# Fitting a minibinder to a putative endonuclease domain

The surface this binder covers combines helices rich in leucine and arginine, a hydrophobic strand and an exposed tryptophan at the end of the chain. It belongs to a putative restriction endonuclease domain-containing protein from Synechococcales. All structures and outcomes here are computed, and none has been tested experimentally.

Target sequence: MHAPTGEMTPAPAAPQAPATGLEPLVLPPGLKLSPEQFALVCEANHEAVLELTATGQVIAMTPTGGETSRCNTRLLFRLQAWAERRGGWEVFDSSGGFRLSDGSVLSPDAAVLRMERWQALTPEQRRGFPPLCPDLVVELVSPSVAAGFCEGVEGPRGSEALRRRW

Starting minibinder, 86 residues: PPVLDLVVIIKGNNLEIIEFDVDDPDDIEKVKEAMKAFIREHPDGIHSVFIPLEDDIFPLNAYRDEDGDFVFRDAKTGEEVLRLKD

Predicted structure:
Amino acid sequence: MHAPTGEMTPAPAAPQAPATGLEPLVLPPGLKLSPEQFALVCEANHEAVLELTATGQVIAMTPTGGETSRCNTRLLFRLQAWAERRGGWEVFDSSGGFRLSDGSVLSPDAAVLRMERWQALTPEQRRGFPPLCPDLVVELVSPSVAAGFCEGVEGPRGSEALRRRW
Amino acid sequence: PPVLDLVVIIKGNNLEIIEFDVDDPDDIEKVKEAMKAFIREHPDGIHSVFIPLEDDIFPLNAYRDEDGDFVFRDAKTGEEVLRLKD
């Protein structure tokens, strides 16, 4: 007959919860999505920051910390200035997702991509998660993933030229 | 205005961005010294380094070997491409 101290009966729902975009995102344990299904989830959850692992699991991201945010801003500022001076490069911030060949959709802290690769995408692909690995990826908090020459992009070998220049 | 390129060097949460004038040989030597200083300051493990060459960006792995040399290898092939003395 003695009940726990916790709430036995929650109050009736006085305010109606918002229908979409502002409700907490709750993911079933063990949920696995294809990249196409993941894109639909992201479209339905505009305010959520999500990534998709190579095994199809969805990870909800929390806001980054102040020091990481400060470092990201400094990095992006210098990358963007460099890209504008150099020409031929596009730079993306930590909000941009990329669909990788292993089935993941990841948002690196910064990404750099050759302009012709960006321009080769359809408008639909540019509005969504570009299906490519950027030429450069920077991750300040996570272990580095090698950027640039992923499986779908073959650059010329520059070892001899690099030795001569450097 | 000079044409500036950049080198990015990363170890864990540590990052340095080194801007340099592509046409100034003294700047290239300063970049080499800055990379060595970064590696000395973060001595454990392997560093990710991104070096420009003309229109490409080359990812390298960098570390200090048994002889104290700073070794830079192509991150994809493992080929040694740059070696700097202390």

Each variant carries edits to the binder and is compared with the template, the best design so far.

## 1. G12W/I51W

Would you expect G12W/I51W to help the binder engage the target?

Result: No, it should hinder engagement. In the template, loop residue Gly12 has no steady contact, while Ile51, in the third strand, rests against target Trp166. With both tryptophans, the binder has no reliable placement. Their bulk may be responsible, but neither edit is tested alone.

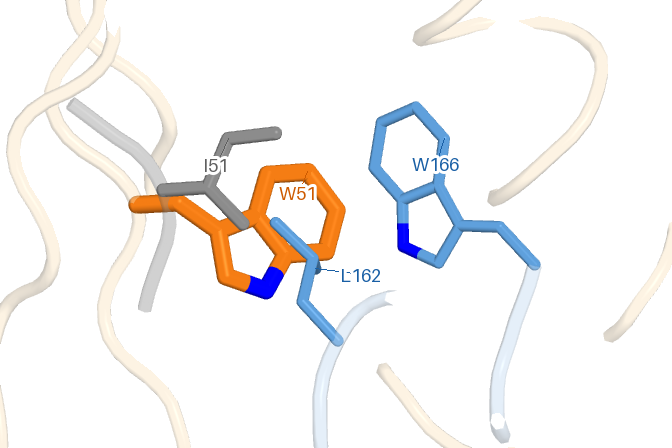
I51W near target Leu162 and Trp166, with the old side chain gray, the new one orange and target residues blue. These views use one predicted model apiece and draw its polar contacts as dashes; the text follows the consensus of the predictions, so the two can differ.

## 2. D5W/K76L

Gain, loss or no change from D5W/K76L?

Result: A predicted loss. Asp5, in the first strand, hydrogen-bonds to target Trp82 and forms a salt bridge with target Arg86. Loop residue Lys76 only grazes target Val153 and Glu154. The variant finds no dependable pose. Losing the aspartate's polar contacts is a plausible cause, though the leucine may contribute.

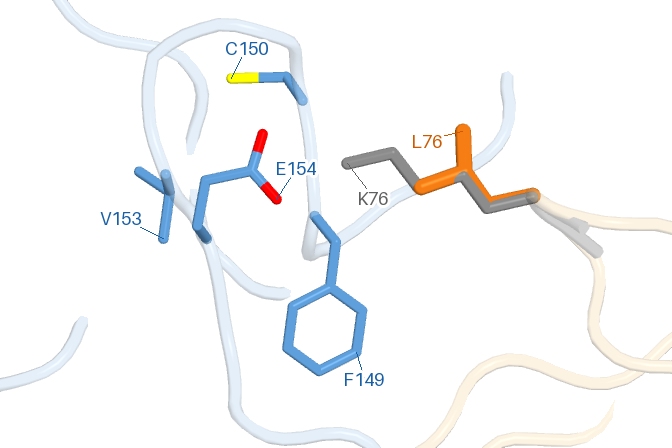
K76L, overlaid on the earlier pose, near target Phe149, Val153 and Glu154.

## 3. K76R

Does binding survive K76R intact?

Result: Yes, and it is predicted to improve. Where lysine barely reached the target, Arg76 lies against target Pro156, perhaps helped by its longer reach and flat guanidinium group. Binder Glu19 also gains a salt bridge with target Arg78, while Ile51 and Pro52 meet target Leu162 and Trp82, respectively. K76R enters the template.

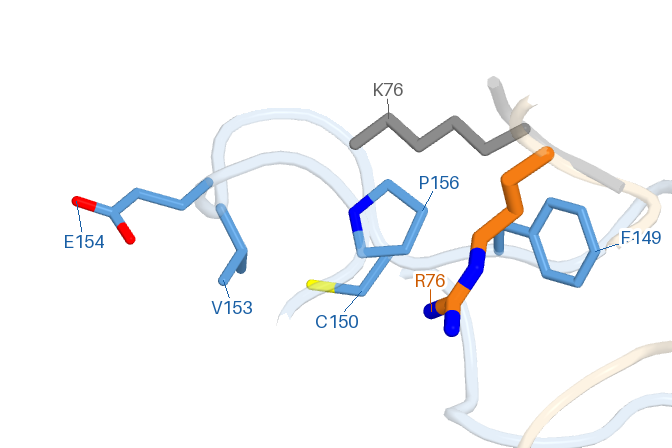
K76R with target Val153, Glu154 and Pro156.

## 4. F50H/P59N

Is F50H/P59N a stronger or weaker binder than the template?

Result: Much stronger, by prediction. Phe50, in the third strand, touched target Leu136 and Val145. His50 keeps Leu136, adds Val138 and hydrogen-bonds to the backbone of target Val137. Histidine may suit this spot by offering both a ring and a polar nitrogen. In the fourth strand, Asn59 touches target Ala147 where proline touched Phe149.

The pose shifts, bringing binder Pro2 and Leu4 onto target Trp89. Both edits are carried forward, and their contributions cannot be separated.

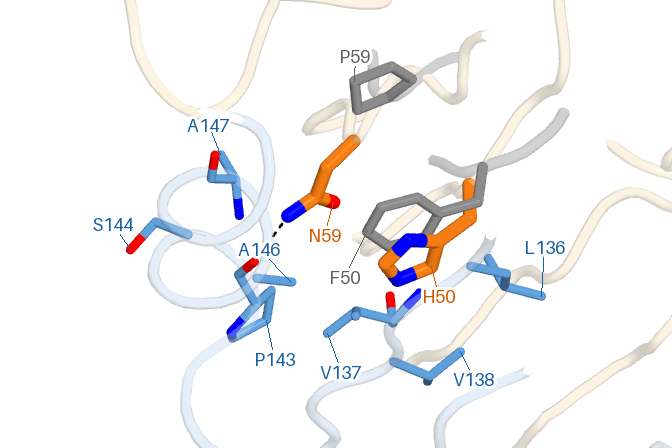
F50H/P59N with target Leu136, Val137, Val138 and Ala147.

## 5. I51F

Is the I51F version a better binder than the template?

Result: No, it is predicted to be far poorer. Ile51 sat against target Trp166, but Phe51 holds no steady contact. The pose moves, and binder Val7 and Pro52 also lose Trp166. Taken with the tryptophan in variant 1, this suggests that an aromatic ring fits position 51 poorly.

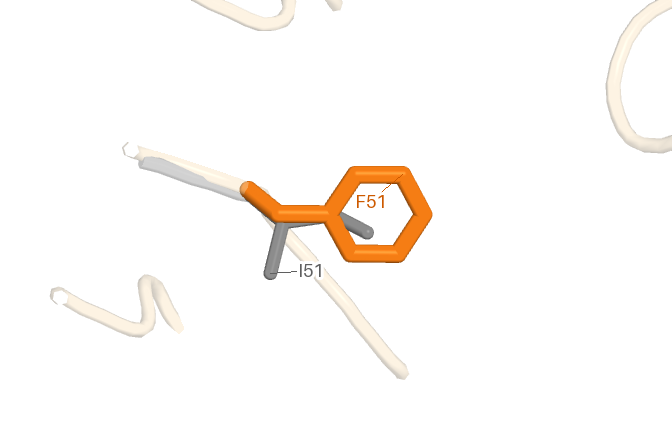
I51F, with the old binder overlaid on the new pose and no target residue near enough to draw.

## 6. L4I/E79Q

Should L4I/E79Q help the binder engage the target?

Result: No, it should greatly hinder engagement. Loop residue Leu4 contacted target Trp82, Trp89 and Asp135, whereas Ile4 lies against target Arg86 and hydrogen-bonds to it through the backbone. In another loop, Glu79 hydrogen-bonded to target Ser159, which neutral Gln79 only brushes. Either the changed branching or the lost charge could matter. Target Trp89 also loses binder Pro2.

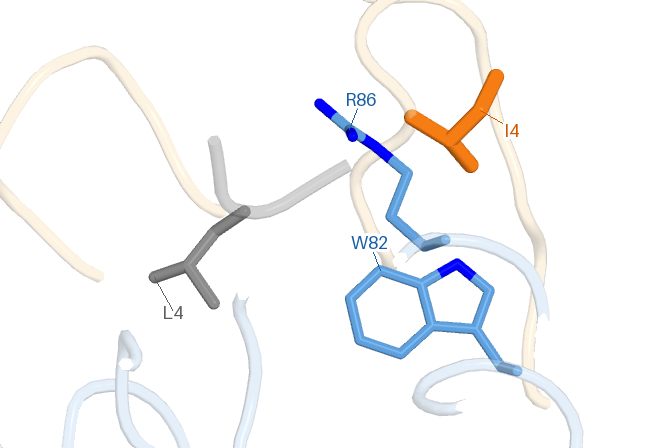
L4I near target Trp82 and Arg86, with the old binder overlaid on the new pose.

## 7. I10V/P52L

Does I10V/P52L bring a gain, a loss or no change?

Result: A predicted gain. Val10, in the first strand, keeps isoleucine's contact with target Leu140. In the third strand, Pro52 touched target Trp166 and made a backbone hydrogen bond to it. Leu52 instead makes a backbone hydrogen bond to target Trp82 and nestles against Trp82 and Leu136, a hydrophobic patch that plausibly suits leucine.

The pose shifts, and the binder's N-terminus leaves target Trp89 for Arg85 and Arg86. Both edits join the template, with neither isolated as the cause.

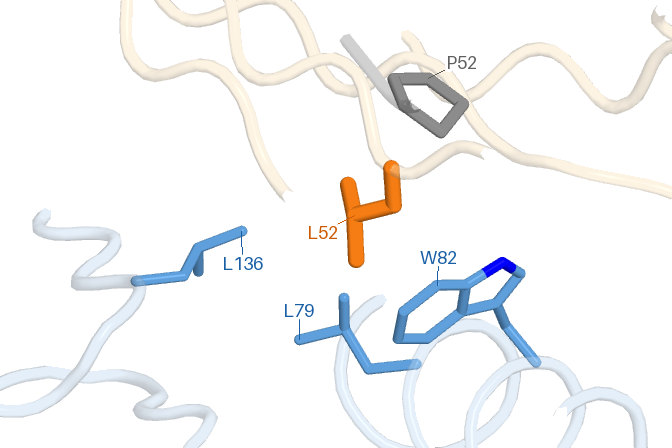
P52L with target Leu79, Trp82 and Leu136, the old binder overlaid on the new pose.

## 8. L53D

Does binding come through L53D intact?

Result: Yes, intact and essentially unchanged in the prediction. Leu53, in the third strand, only skimmed the target. Asp53 forms a salt bridge with target Arg165 and a hydrogen bond to Trp166, while binder Ile51 loses target Leu162. The cost of stripping water from a carboxylate may offset the new bonds. The template keeps leucine.

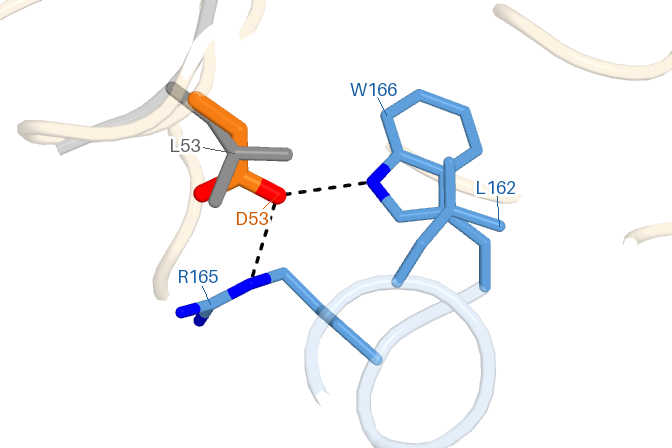
L53D with target Leu162, Arg165 and Trp166.

## 9. L53D/F58Y

Is L53D/F58Y stronger or weaker than the template?

Result: Neither; predicted binding is about on par. Asp53 again replaces leucine's glancing contacts with bonds to target Arg165 and Trp166. Tyr58, in the fourth strand, rests on target Leu162 as phenylalanine did, so its hydroxyl appears to add little. Neither edit is kept.

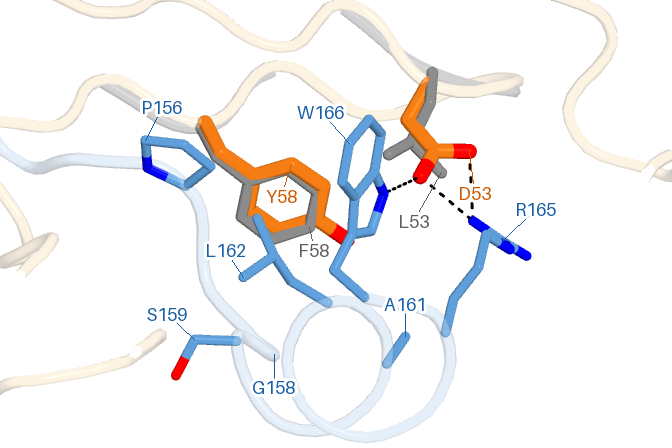
L53D/F58Y with target Gly158, Leu162, Arg165 and Trp166.

## 10. E19N/L52P

Does E19N/L52P make a better binder than the template?

Result: No, a far poorer one is predicted. Glu19, in the second strand, formed salt bridges with target Arg78 and Arg85, and Leu52 engaged target Trp82 and Leu136. The variant has no trustworthy pose. Earlier templates tolerated Pro52, which casts suspicion on the lost charge, but the edits may act together.

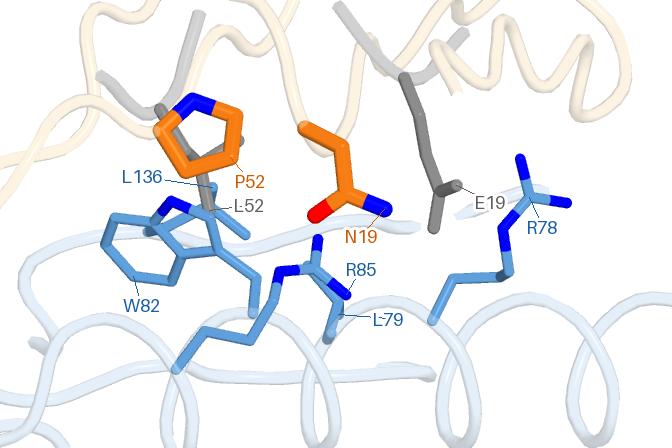
E19N/L52P, overlaid on the earlier pose, near target Arg78, Trp82, Arg85 and Leu136.

## 11. L4K/F58Y

Would you expect L4K/F58Y to help engagement?

Result: No, predicted engagement seems unaffected. Lys4 retains leucine's backbone hydrogen bond to target Arg85, and Tyr58 retains phenylalanine's contact with target Leu162. In this pose, position 4 contributes through its backbone, which may explain why even a charged replacement is tolerated. The template stands.

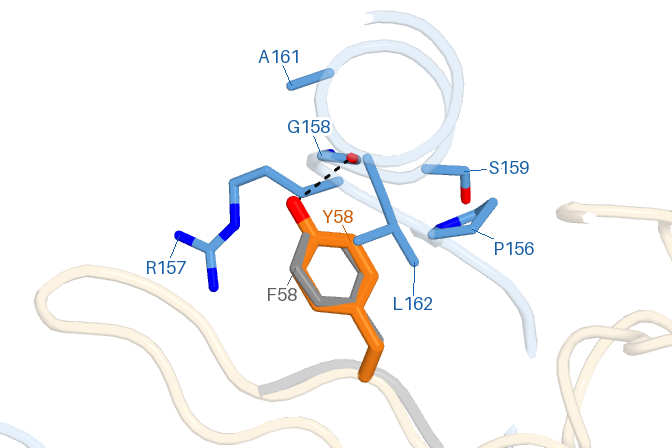
F58Y with target Gly158, Ser159 and Leu162.

## 12. M35L/N59K

Gain, loss or no change from M35L/N59K?

Result: A loss, by prediction. Met35, in the binder's first helix, reached target Trp166, while the shorter leucine makes no steady contact. Asn59 hydrogen-bonded to the backbone of target Asp135, whereas Lys59 touches target Val153 instead. Each edit removes a contact, so either could account for the decline.

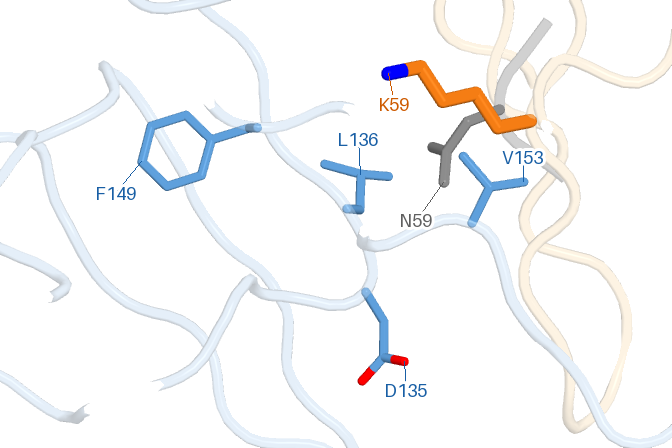
N59K with target Asp135, Leu136, Phe149 and Val153.

## 13. V10T/F20R

Does binding survive V10T/F20R?

Result: It is predicted to weaken sharply. Thr10 still touches target Leu140, as valine did, though with a more polar side chain. Phe20, in the second strand, lay against target Trp166, and Arg20 has no lasting contact. The binder's N-terminus also lets go of target Arg85 and Arg86. Losing the aromatic partner of Trp166 is a likely cause, but threonine may share the blame.

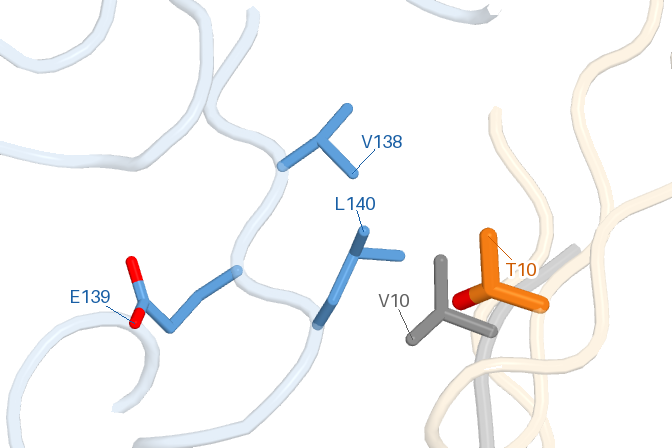
V10T with target Val138, Glu139 and Leu140.

## 14. F58Y

Is F58Y alone stronger or weaker than the template?

Result: Neither, with about equal binding predicted. Both rings rest on target Leu162. This matches variants 9 and 11 and suggests that the shared ring supplies what this position needs. Phe58 stays.

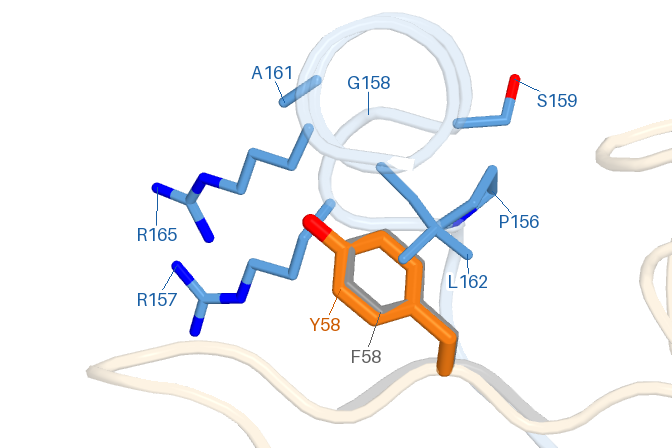
F58Y with target Gly158, Ser159, Leu162 and Arg165.

## 15. N13G

Is the N13G version a better binder than the template?

Result: No, they are predicted to be on par. Loop residue Asn13 barely met target Leu140 and Val141. Gly13 makes a hydrogen bond with Leu140, backbone to backbone, perhaps allowed by glycine's flexibility. Meanwhile, binder Glu19 loses its salt bridge with target Arg85. The edit is not kept.

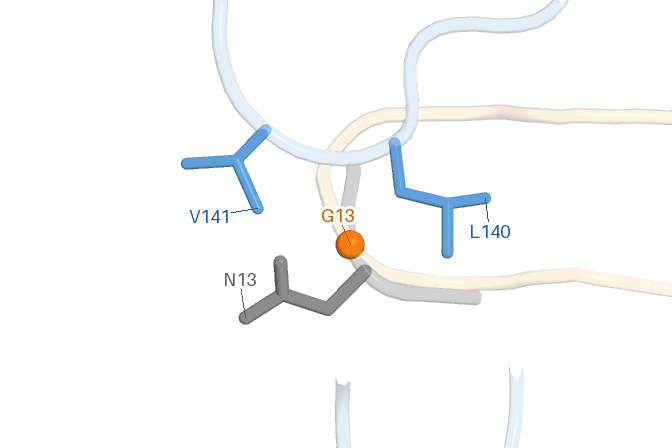
N13G with target Leu140 and Val141.

## 16. L53D/E54G

Should L53D/E54G help the binder engage the target?

Result: No, engagement is expected to stay much the same. Loop residue Glu54 touched target Arg86 and formed a salt bridge with target Arg165, while Gly54 has only fleeting contacts. Asp53, replacing the loosely engaged leucine, pairs with Arg165 and bonds to Trp166. One acid may simply stand in for the other. The template is unchanged.

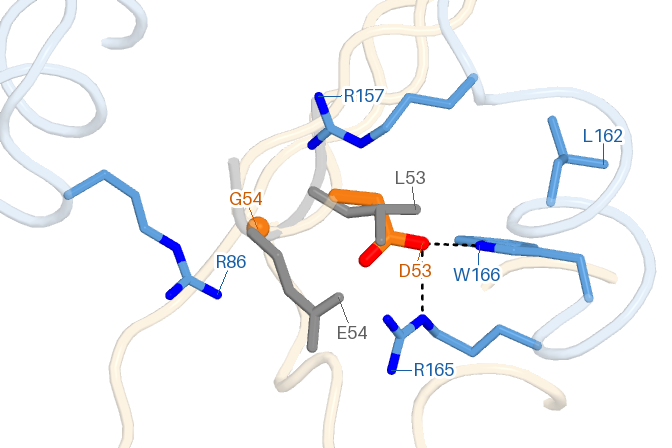
L53D/E54G with target Arg86, Arg165 and Trp166.

## 17. V3E/F58Y

Gain, loss or no change from V3E/F58Y?

Result: No appreciable change is predicted. Loop residue Val3 lay against target Arg85 and Arg86, and Glu3 exchanges this for a salt bridge with Arg86. Tyr58 keeps target Leu162, adds Pro156, Gly158 and Ser159, and hydrogen-bonds to the Gly158 backbone. Binder Glu19 loses target Arg85, but the contacts do not clearly explain why the additions bring no benefit. Neither edit is kept.

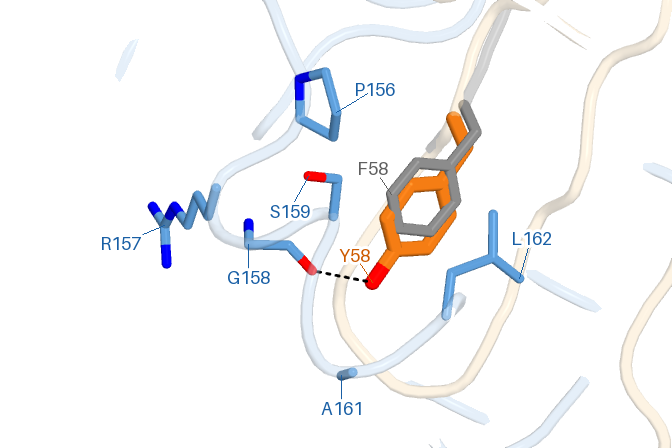
F58Y with target Pro156, Gly158, Ser159 and Leu162.

## What this target wants

The best design is variant 7, which carries I10V/F50H/P52L/P59N/K76R. It is predicted to bind far better than the start, with a confidently modelled interface.

Final sequence: PPVLDLVVIVKGNNLEIIEFDVDDPDDIEKVKEAMKAFIREHPDGIHSVHILLEDDIFNLNAYRDEDGDFVFRDARTGEEVLRLKD

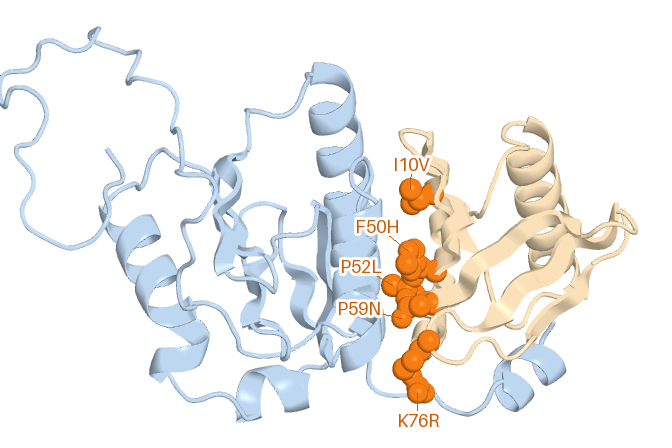
The final complex, with the target pale blue, the binder pale orange and side chains that differ from the start as orange spheres.

The predictions favor hydrophobic side chains around target Trp166, including binder Phe20, Met35 and Ile51. Target Leu162 takes either phenylalanine or tyrosine at binder position 58. Along the target helix bearing Leu75, Leu79 and Trp82, binder Leu6, Leu15, Ile17 and Leu52 provide aliphatic packing.

Near target Asp135 and Leu136, the favored pair is binder His50 and Asn59, which combines ring packing with hydrogen bonding to the target backbone. Arginine is preferred to lysine at binder position 76, although its Pro156 contact does not persist in the final model. Binder Asp5, Glu19 and Glu79 supply negative charge to the target's arginines, and each variant that removes one fares worse, always alongside a second edit.

The predictions argue against aromatic residues at binder position 51, against stripping Trp166 of its partners and against neutralizing those acids. They give no reason to add a salt bridge or hydrogen bond for its own sake, since new ones at binder positions 3, 13, 53 and 58 leave predicted binding about where it was.